Engineer: The target is an HPt domain-containing protein from Eubacteriales: MNQEIKEELSAAGVNMKEALERLMNNEMLLERLLIKFKADKNFEGLEKALGEQKYEEAFHCAHTLKGVAGNLGMEKLMEADIVVVEKLRSQNYDGIETDMEAVRNAYTSVMDVIQKIG

The starting binder is a nanobody: QLQLVETGGGLVKPGGSLRLSCVVSGFDFDDLPLAWVRQAPGKELEWVSSILVYDGRAYYEDSVKGRFTISTDNAKNTLYLQMSSLKPEDTAVYYCARAMLLADGFYILHWGQGTQVTVSS

Predicted complex (target, then binder):
Amino acid sequence: MNQEIKEELSAAGVNMKEALERLMNNEMLLERLLIKFKADKNFEGLEKALGEQKYEEAFHCAHTLKGVAGNLGMEKLMEADIVVVEKLRSQNYDGIETDMEAVRNAYTSVMDVIQKIG
Amino acid sequence: QLQLVETGGGLVKPGGSLRLSCVVSGFDFDDLPLAWVRQAPGKELEWVSSILVYDGRAYYEDSVKGRFTISTDNAKNTLYLQMSSLKPEDTAVYYCARAMLLADGFYILHWGQGTQVTVSS
Repeated sequence: MNQEIKEELSAAGVNMKEALERLMNNEMLLERLLIKFKADKNFEGLEKALGEQKYEEAFHCAHTLKGVAGNLGMEKLMEADIVVVEKLRSQNYDGIETDMEAVRNAYTSVMDVIQKIG
Repeated sequence: QLQLVETGGGLVKPGGSLRLSCVVSGFDFDDLPLAWVRQAPGKELEWVSSILVYDGRAYYEDSVKGRFTISTDNAKNTLYLQMSSLKPEDTAVYYCARAMLLADGFYILHWGQGTQVTVSS
């Protein structure tokens, strides 16, 4: 993964140092997992489940996305997603549409860069 | 430091039972899926079972369905594998693992030292 892509990931809210440390400094593994993330269905599933008021499924999608984002160093996405996870956990949905705007912005920013990998 | 410490292996006869335990430390216990993987002599690492700790959804390899049960005790940060109706082909080193759920399945990030299970007459 070239330096320009690494800089773009950092600009999209990815903590590259943390991501590598979590993967024992295995840069090839990080690149492979980022490529696998291109096929992520959790954000789309979260939006769909919220629109259908299927809050248990929404929680599954949001929690899975949080775990993946956190372990791939996607700090901006993870931090936005945590807010949604905790609202779903507490069954308090006030302002969740605004919180989802933050998730969407962080998700599209990182995904736009990831599309350029491999 | 993330640590995964497996115990409970041993020698059992075919048809017998064992319960494996894994104490997890160094990260939030329910943050990622946890898994059991195994490696039989001369074979590659094989995924056995995973659990989504936060809601208890469990997944199993076909060959162990109905015989093995994955579970957690969140208060003790402990993962379990209850093995029943054990067969000689279950003989392996069993590893507790931290996994990531992606669109096409579970990806093992790292695992512990392992515990030997031997199923023999």

How does it sit?

Analyst: Every structure and binding outcome here is a prediction, with nothing measured. Numbering runs sequentially along each chain, without an antibody scheme.

The nanobody covers a mostly helical surface. In CDR1, L32 rests on target G67 and N71. In CDR2, Y54 and R57 hydrogen-bond to target H60, and R57 pairs with target E57. CDR3 sets M100 and L102 against target V68, while D104 and Y107 engage target K36.

Engineer: The opening round changes D31, which grazes target H63, K66, G67 and N71, and R57, the partner of target E57 and H60. Do D31F and R57H help or hurt?

Analyst: They hurt badly in the prediction, leaving no reliable pose. Histidine is shorter than arginine and mostly neutral, so it may miss those partners, but either mutation could be responsible.

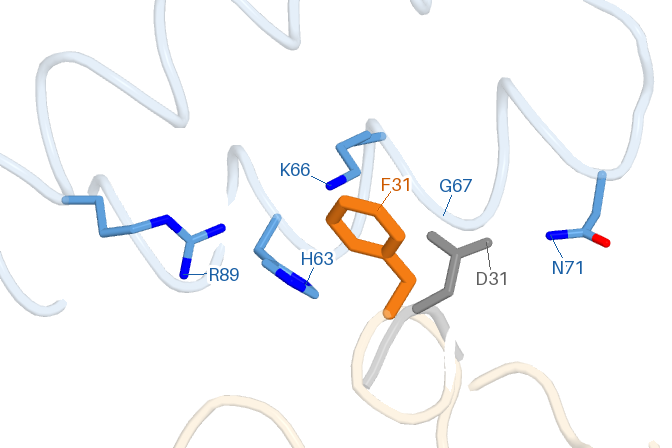
D31F overlaid on the earlier pose near target H63, K66 and N71, with the old side chain gray, the new orange and target residues blue. These views use one predicted model apiece and draw its polar contacts as dashes; the description keeps to bonds found in a majority of the models.

Engineer: Binder Y54 lies against target F59, H60 and H63, while R98 hydrogen-bonds to target N71 near R22. Does the Y54E, R98S variant bind less well than the baseline?

Analyst: Yes, it is predicted to bind far less well, with no convincing placement. Glutamate probably substitutes poorly for a ring among aromatic neighbours, and serine may fall short of N71.

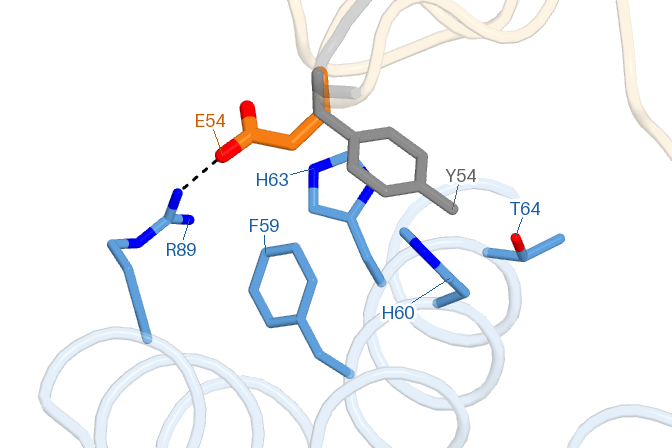
Y54E beside target F59, H60 and H63.

Engineer: Binder D55 brushes target H60, Y107 packs and hydrogen-bonds with target K36, and L109 skims target L23, M24 and L33. What happens to affinity with D55I, Y107I and L109E?

Analyst: Predicted affinity falls steeply, and the pose becomes uncertain. Losing the tyrosine and putting a charge near hydrophobic residues are both plausible costs.

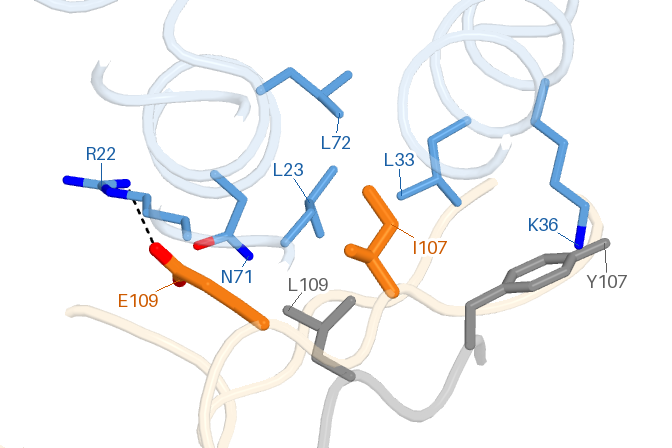
Y107I and L109E with target L23, L33 and K36.

Engineer: Do L32Y and D55N leave affinity unchanged? The leucine touches target G67 and N71, and the aspartate hardly reaches target H60.

Analyst: No, predicted affinity increases, and this becomes the baseline. Y32 keeps both contacts and adds target G70, while N55 stays marginal. Binder A99 gains a backbone hydrogen bond to target N71, although R57 loses its salt bridge and its packing on target H60. The ring may cover the flat glycine surface better, but the asparagine could also contribute.

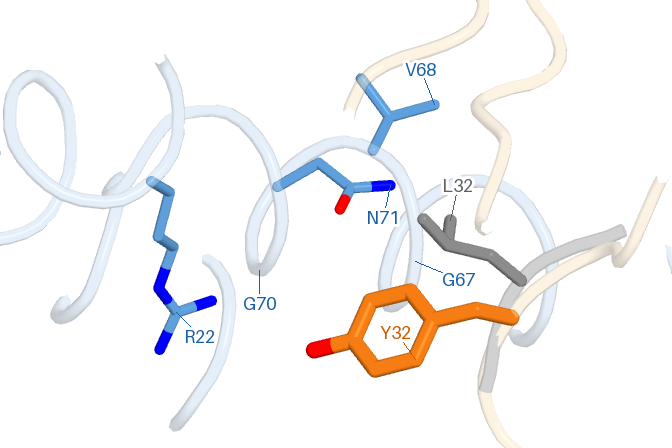
L32Y beside target G67, G70 and N71.

Engineer: Binder R98 bonds to target N71, and D104 forms a salt bridge with target K36. Do R98A and D104P help or hurt?

Analyst: They hurt predicted binding severely, and no dependable pose emerges. Neither new side chain can make those polar interactions, and proline may also distort CDR3.

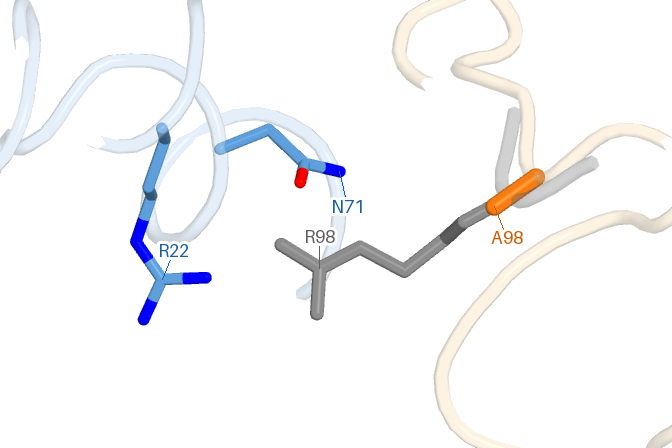
R98A near target R22 and N71.

Engineer: Binder Y32 covers target G67, G70 and N71, Y54 meets target F59, H60 and H63, and L102 touches target K36 and V68. Is binding weaker with Y32Q, Y54N and L102V?

Analyst: Yes, far weaker by prediction, with no settled placement. All three side chains shrink, so lost packing is a reasonable guess.

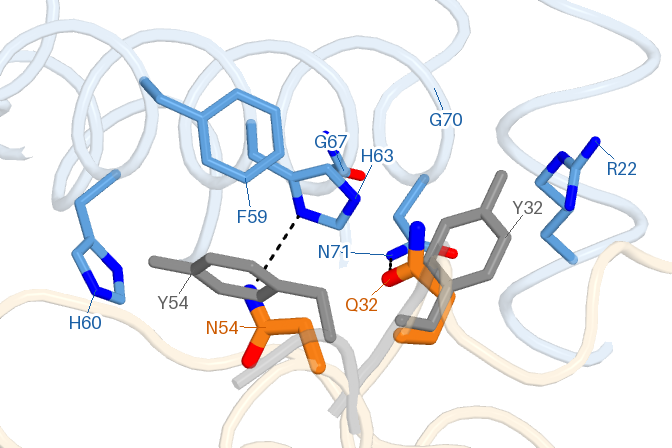
Y32Q and Y54N with target F59, H60, H63, G67 and N71.

Engineer: What happens with L101Y, Y107P and L109S? In the baseline, L101 grazes target T64 and V68, Y107 engages target L33 and K36, and L109 rests on target L23 and N71.

Analyst: Computed affinity falls sharply, and the new contacts cannot be trusted. Proline and serine remove hydrophobic surface, while tyrosine might crowd its neighbours.

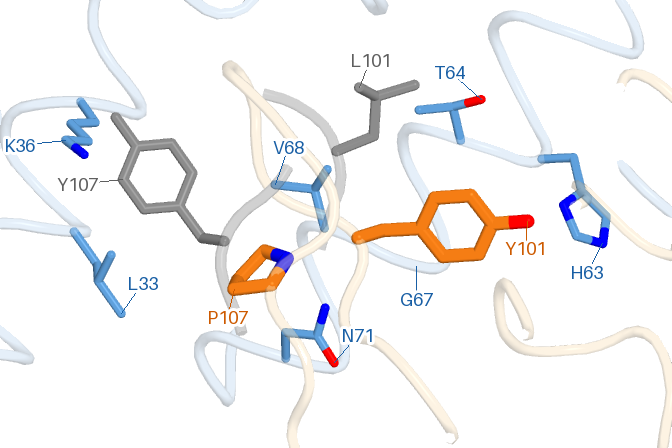
L101Y and Y107P near target L33, K36, T64 and V68.

Engineer: Binder Y32 sits on target G67, G70 and N71, N55 brushes target H60, and M100 nestles among target L33, V68, N71 and L72. Do Y32L, N55D and M100I leave affinity intact?

Analyst: No, modelled affinity drops a long way. L32 loses G70, I100 keeps only L33, and backbone hydrogen bonds from binder D30 to target H63 and from A99 to target N71 disappear. Two mutations merely undo the earlier gain, so the larger loss suggests that branched isoleucine cannot match methionine's flexible reach.

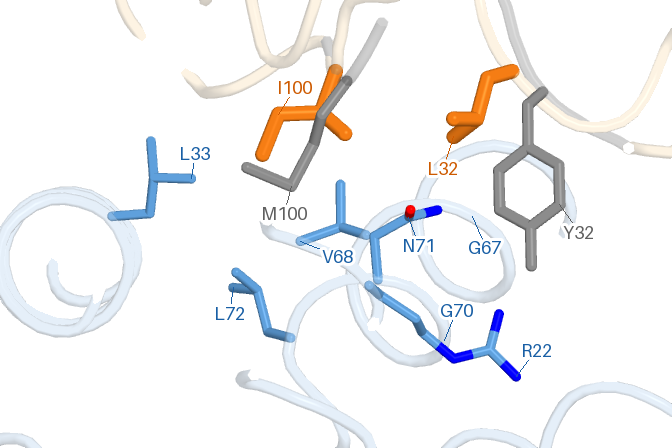
M100I and Y32L among target L33, G67, V68, N71 and L72.

Engineer: Binder R98 still bonds to target N71, A103 skims target A39, and D104 pairs with target K36. Do R98Y, A103M and D104K help or hurt?

Analyst: They are predicted to hurt greatly, with no credible pose. Lysine facing K36 could turn attraction into repulsion, though the other mutations may matter as much.

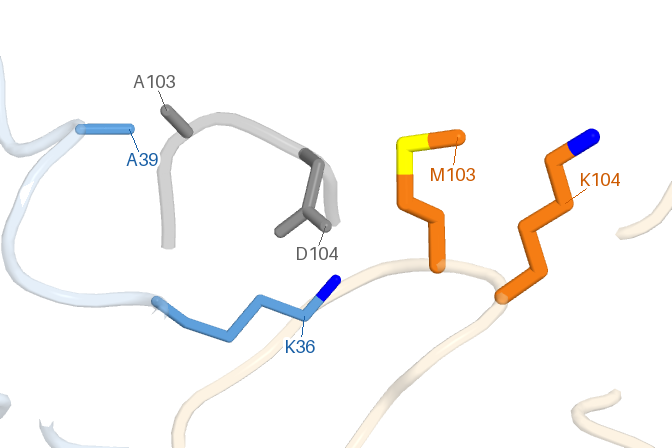
A103M and D104K overlaid on the earlier pose beside target K36 and A39.

Engineer: Y32L and R98V replace the ring over the target's glycines and the arginine bonded to target N71. Does that variant bind less well?

Analyst: Yes, much less well in the prediction. L32 only grazes N71, V98 has no lasting contact, and binder D30 and A99 again lose their backbone bonds. Arginine's hydrogen bond may be worth more than any repulsion from target R22.

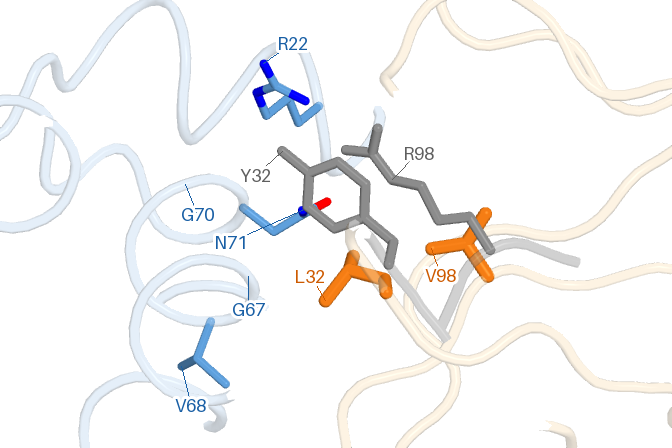
Y32L and R98V with target R22, G67, G70 and N71.

Engineer: Binder D30 pairs with target R89 and bonds through its backbone to target H63. Y54 sits in its aromatic patch, bonded to target H60, and G105 has no stable contact. What happens with D30E, Y54F and G105E?

Analyst: Predicted affinity rises, and all three enter the baseline. E30 keeps the R89 salt bridge without the backbone bond. F54 still packs against target F59, H60 and H63, so the hydroxyl looks dispensable. E105 takes over the salt bridge to target K36 from D104.

Binder N55 now bonds to target H60, L101 packs against target T64, and L102 reaches target L33, although A99 loses its bond. The relocated salt bridge may seat CDR3 better, but no mutation is isolated.

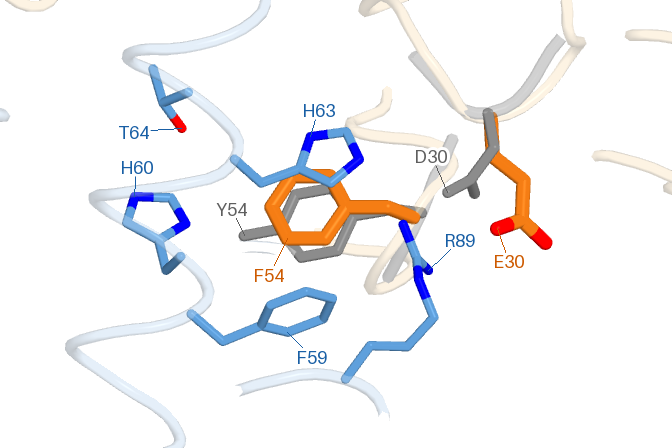
Y54F and D30E beside target F59, H60, H63 and R89.

Engineer: Binder A103 now touches target K36 and A39, with a backbone bond to target D40. Y107 lies on target L33 and K36, and H110 bonds to target R22's backbone. Do A103K, Y107Q and H110W leave affinity intact?

Analyst: No, expected affinity drops heavily. K103 and Q107 keep their packing partners, and W110 keeps its bond while adding packing on R22. However, the D40 bond vanishes and binder L102 leaves target L33, suggesting that the loop shifts.

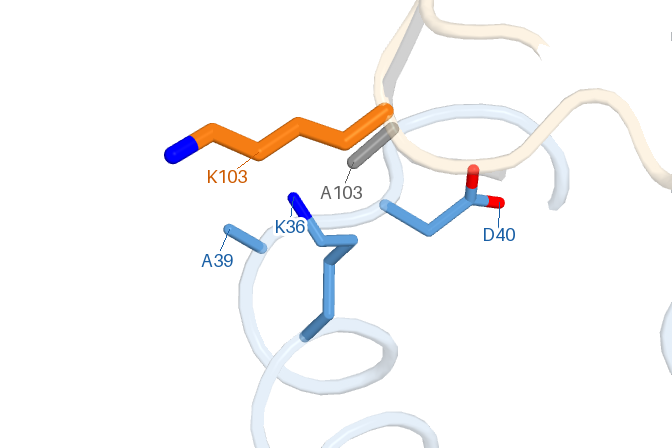
A103K beside target K36, A39 and D40.

Engineer: Binder Y32 now contacts target G67 and N71, while L52 scarcely meets target H60. Do Y32L and L52R help or hurt?

Analyst: They hurt predicted binding. L32 retains both contacts and R52 hydrogen-bonds to target T64, but binder N55 loses its bond to H60. The long arginine may unsettle CDR2.

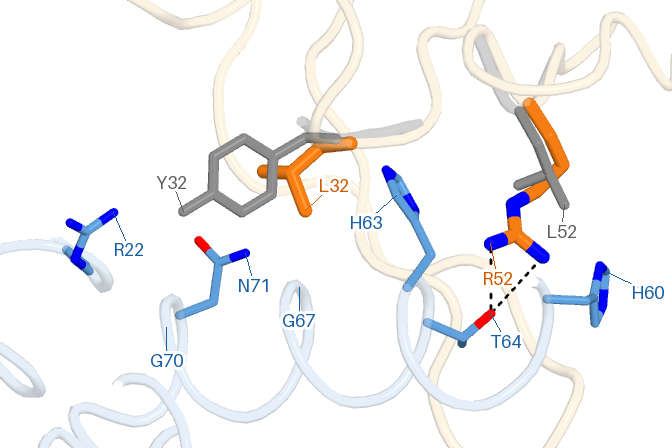
Y32L and L52R with target H60, T64, G67 and N71.

Engineer: Baseline D31 pairs with target K66, Y32 touches target G67 and N71, and F54 meets target F59, H60 and H63. Is binding weaker with D31Y, Y32D and F54T?

Analyst: Yes, modelled binding is weaker. Y31 and D32 make no persistent contact, T54 keeps only H63, and binder N55 loses its bond. The missing salt bridge and aromatic packing probably both count.

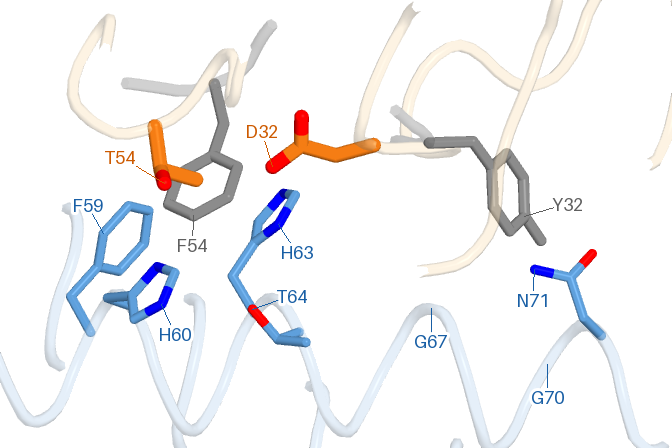
F54T and Y32D near target F59, H60, H63, G67 and N71.

Engineer: What happens with A103R and Y107N, replacing the alanine beside target K36, A39 and D40 and the tyrosine on target L33 and K36?

Analyst: Computed affinity falls markedly. R103 packs against K36 and A39, and N107 touches L33 and bonds to K36. Yet the D40 bond goes, as do binder N55's bond and L102's contact with L33. This echoes the A103K round: a long cation at 103, a missing ring at 107, or both may displace CDR3.

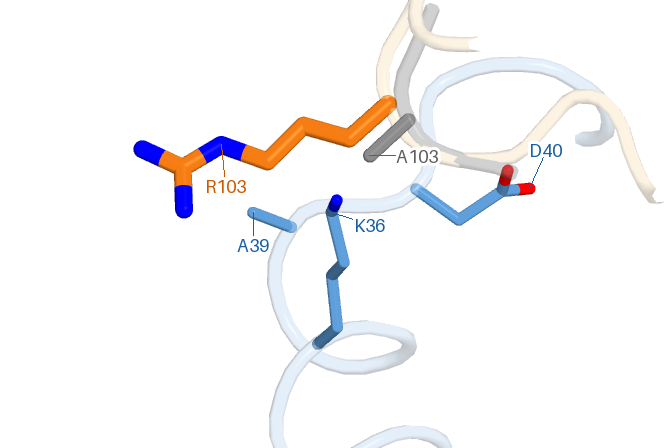
A103R with target K36, A39 and D40.

Engineer: Binder Y32 meets target G67 and N71, L34 has no regular partner, L101 touches target T64, and A103 adjoins target K36, A39 and D40. Do Y32L, L34M, L101W and A103P leave affinity intact?

Analyst: No, predicted affinity plunges, without a reliable pose. Proline restricts the backbone and lacks an amide hydrogen, which could prevent the D40 bond, and tryptophan may be too bulky.

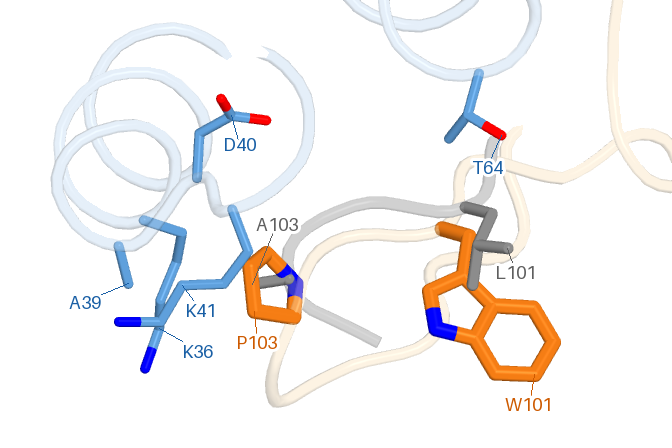
A103P and L101W near target K36, A39, D40 and T64.

Engineer: Binder D28, P33 and I108 have no consistent target contact, while Y32 rests on target G67 and N71. Do D28I, Y32L, P33V and I108F help or hurt?

Analyst: They help predicted binding, and all four are kept. None of the new residues holds a target contact, so the contacts do not explain the gain. Y32L also appears in several losing variants, which shows the risk of judging one mutation from a group.

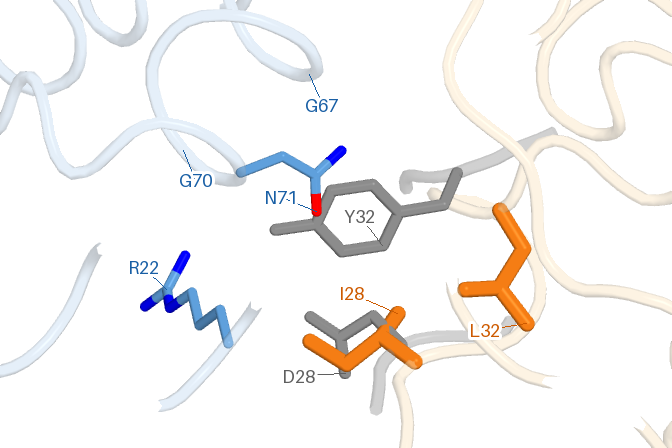
Y32L and D28I with target R22, G67, G70 and N71.

Engineer: Which design is best overall?

Analyst: That last variant, with a confident interface and far better predicted binding than the start: QLQLVETGGGLVKPGGSLRLSCVVSGFIFEDLVLAWVRQAPGKELEWVSSILVFNGRAYYEDSVKGRFTISTDNAKNTLYLQMSSLKPEDTAVYYCARAMLLADEFYFLHWGQGTQVTVSS

It carries D28I, D30E, P33V, Y54F, D55N, G105E and I108F, with position 32 back to leucine.

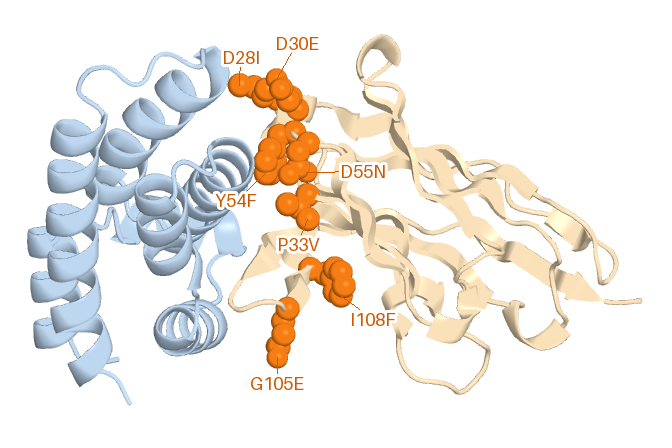
The final complex, with the target pale blue, the binder pale orange and side chains that differ from the start as orange spheres.

Engineer: What does this target want from a binder?

Analyst: The predictions favor an aromatic ring at binder position 54 against target F59, H60 and H63, with N55 and R57 bonding to H60. They favor acids at 30, 31 and 105, facing target R89, K66 and K36 respectively, and arginine at 98 for target N71.

In CDR3, they favor flexible M100 and hydrophobic L102 over target L33 and V68, leucines at 101 and 109, small A103 with its backbone bonded to target D40, and Y107 across target L33 and K36. Position 32 can be leucine or tyrosine, depending on context.

Because the mutations come in groups, the cautions are inferences: avoid losing the rings at 54 and 107, branching near the backbone at 100, bulk at 101 or 103, positive charge beside target K36, and proline within this stretch of CDR3.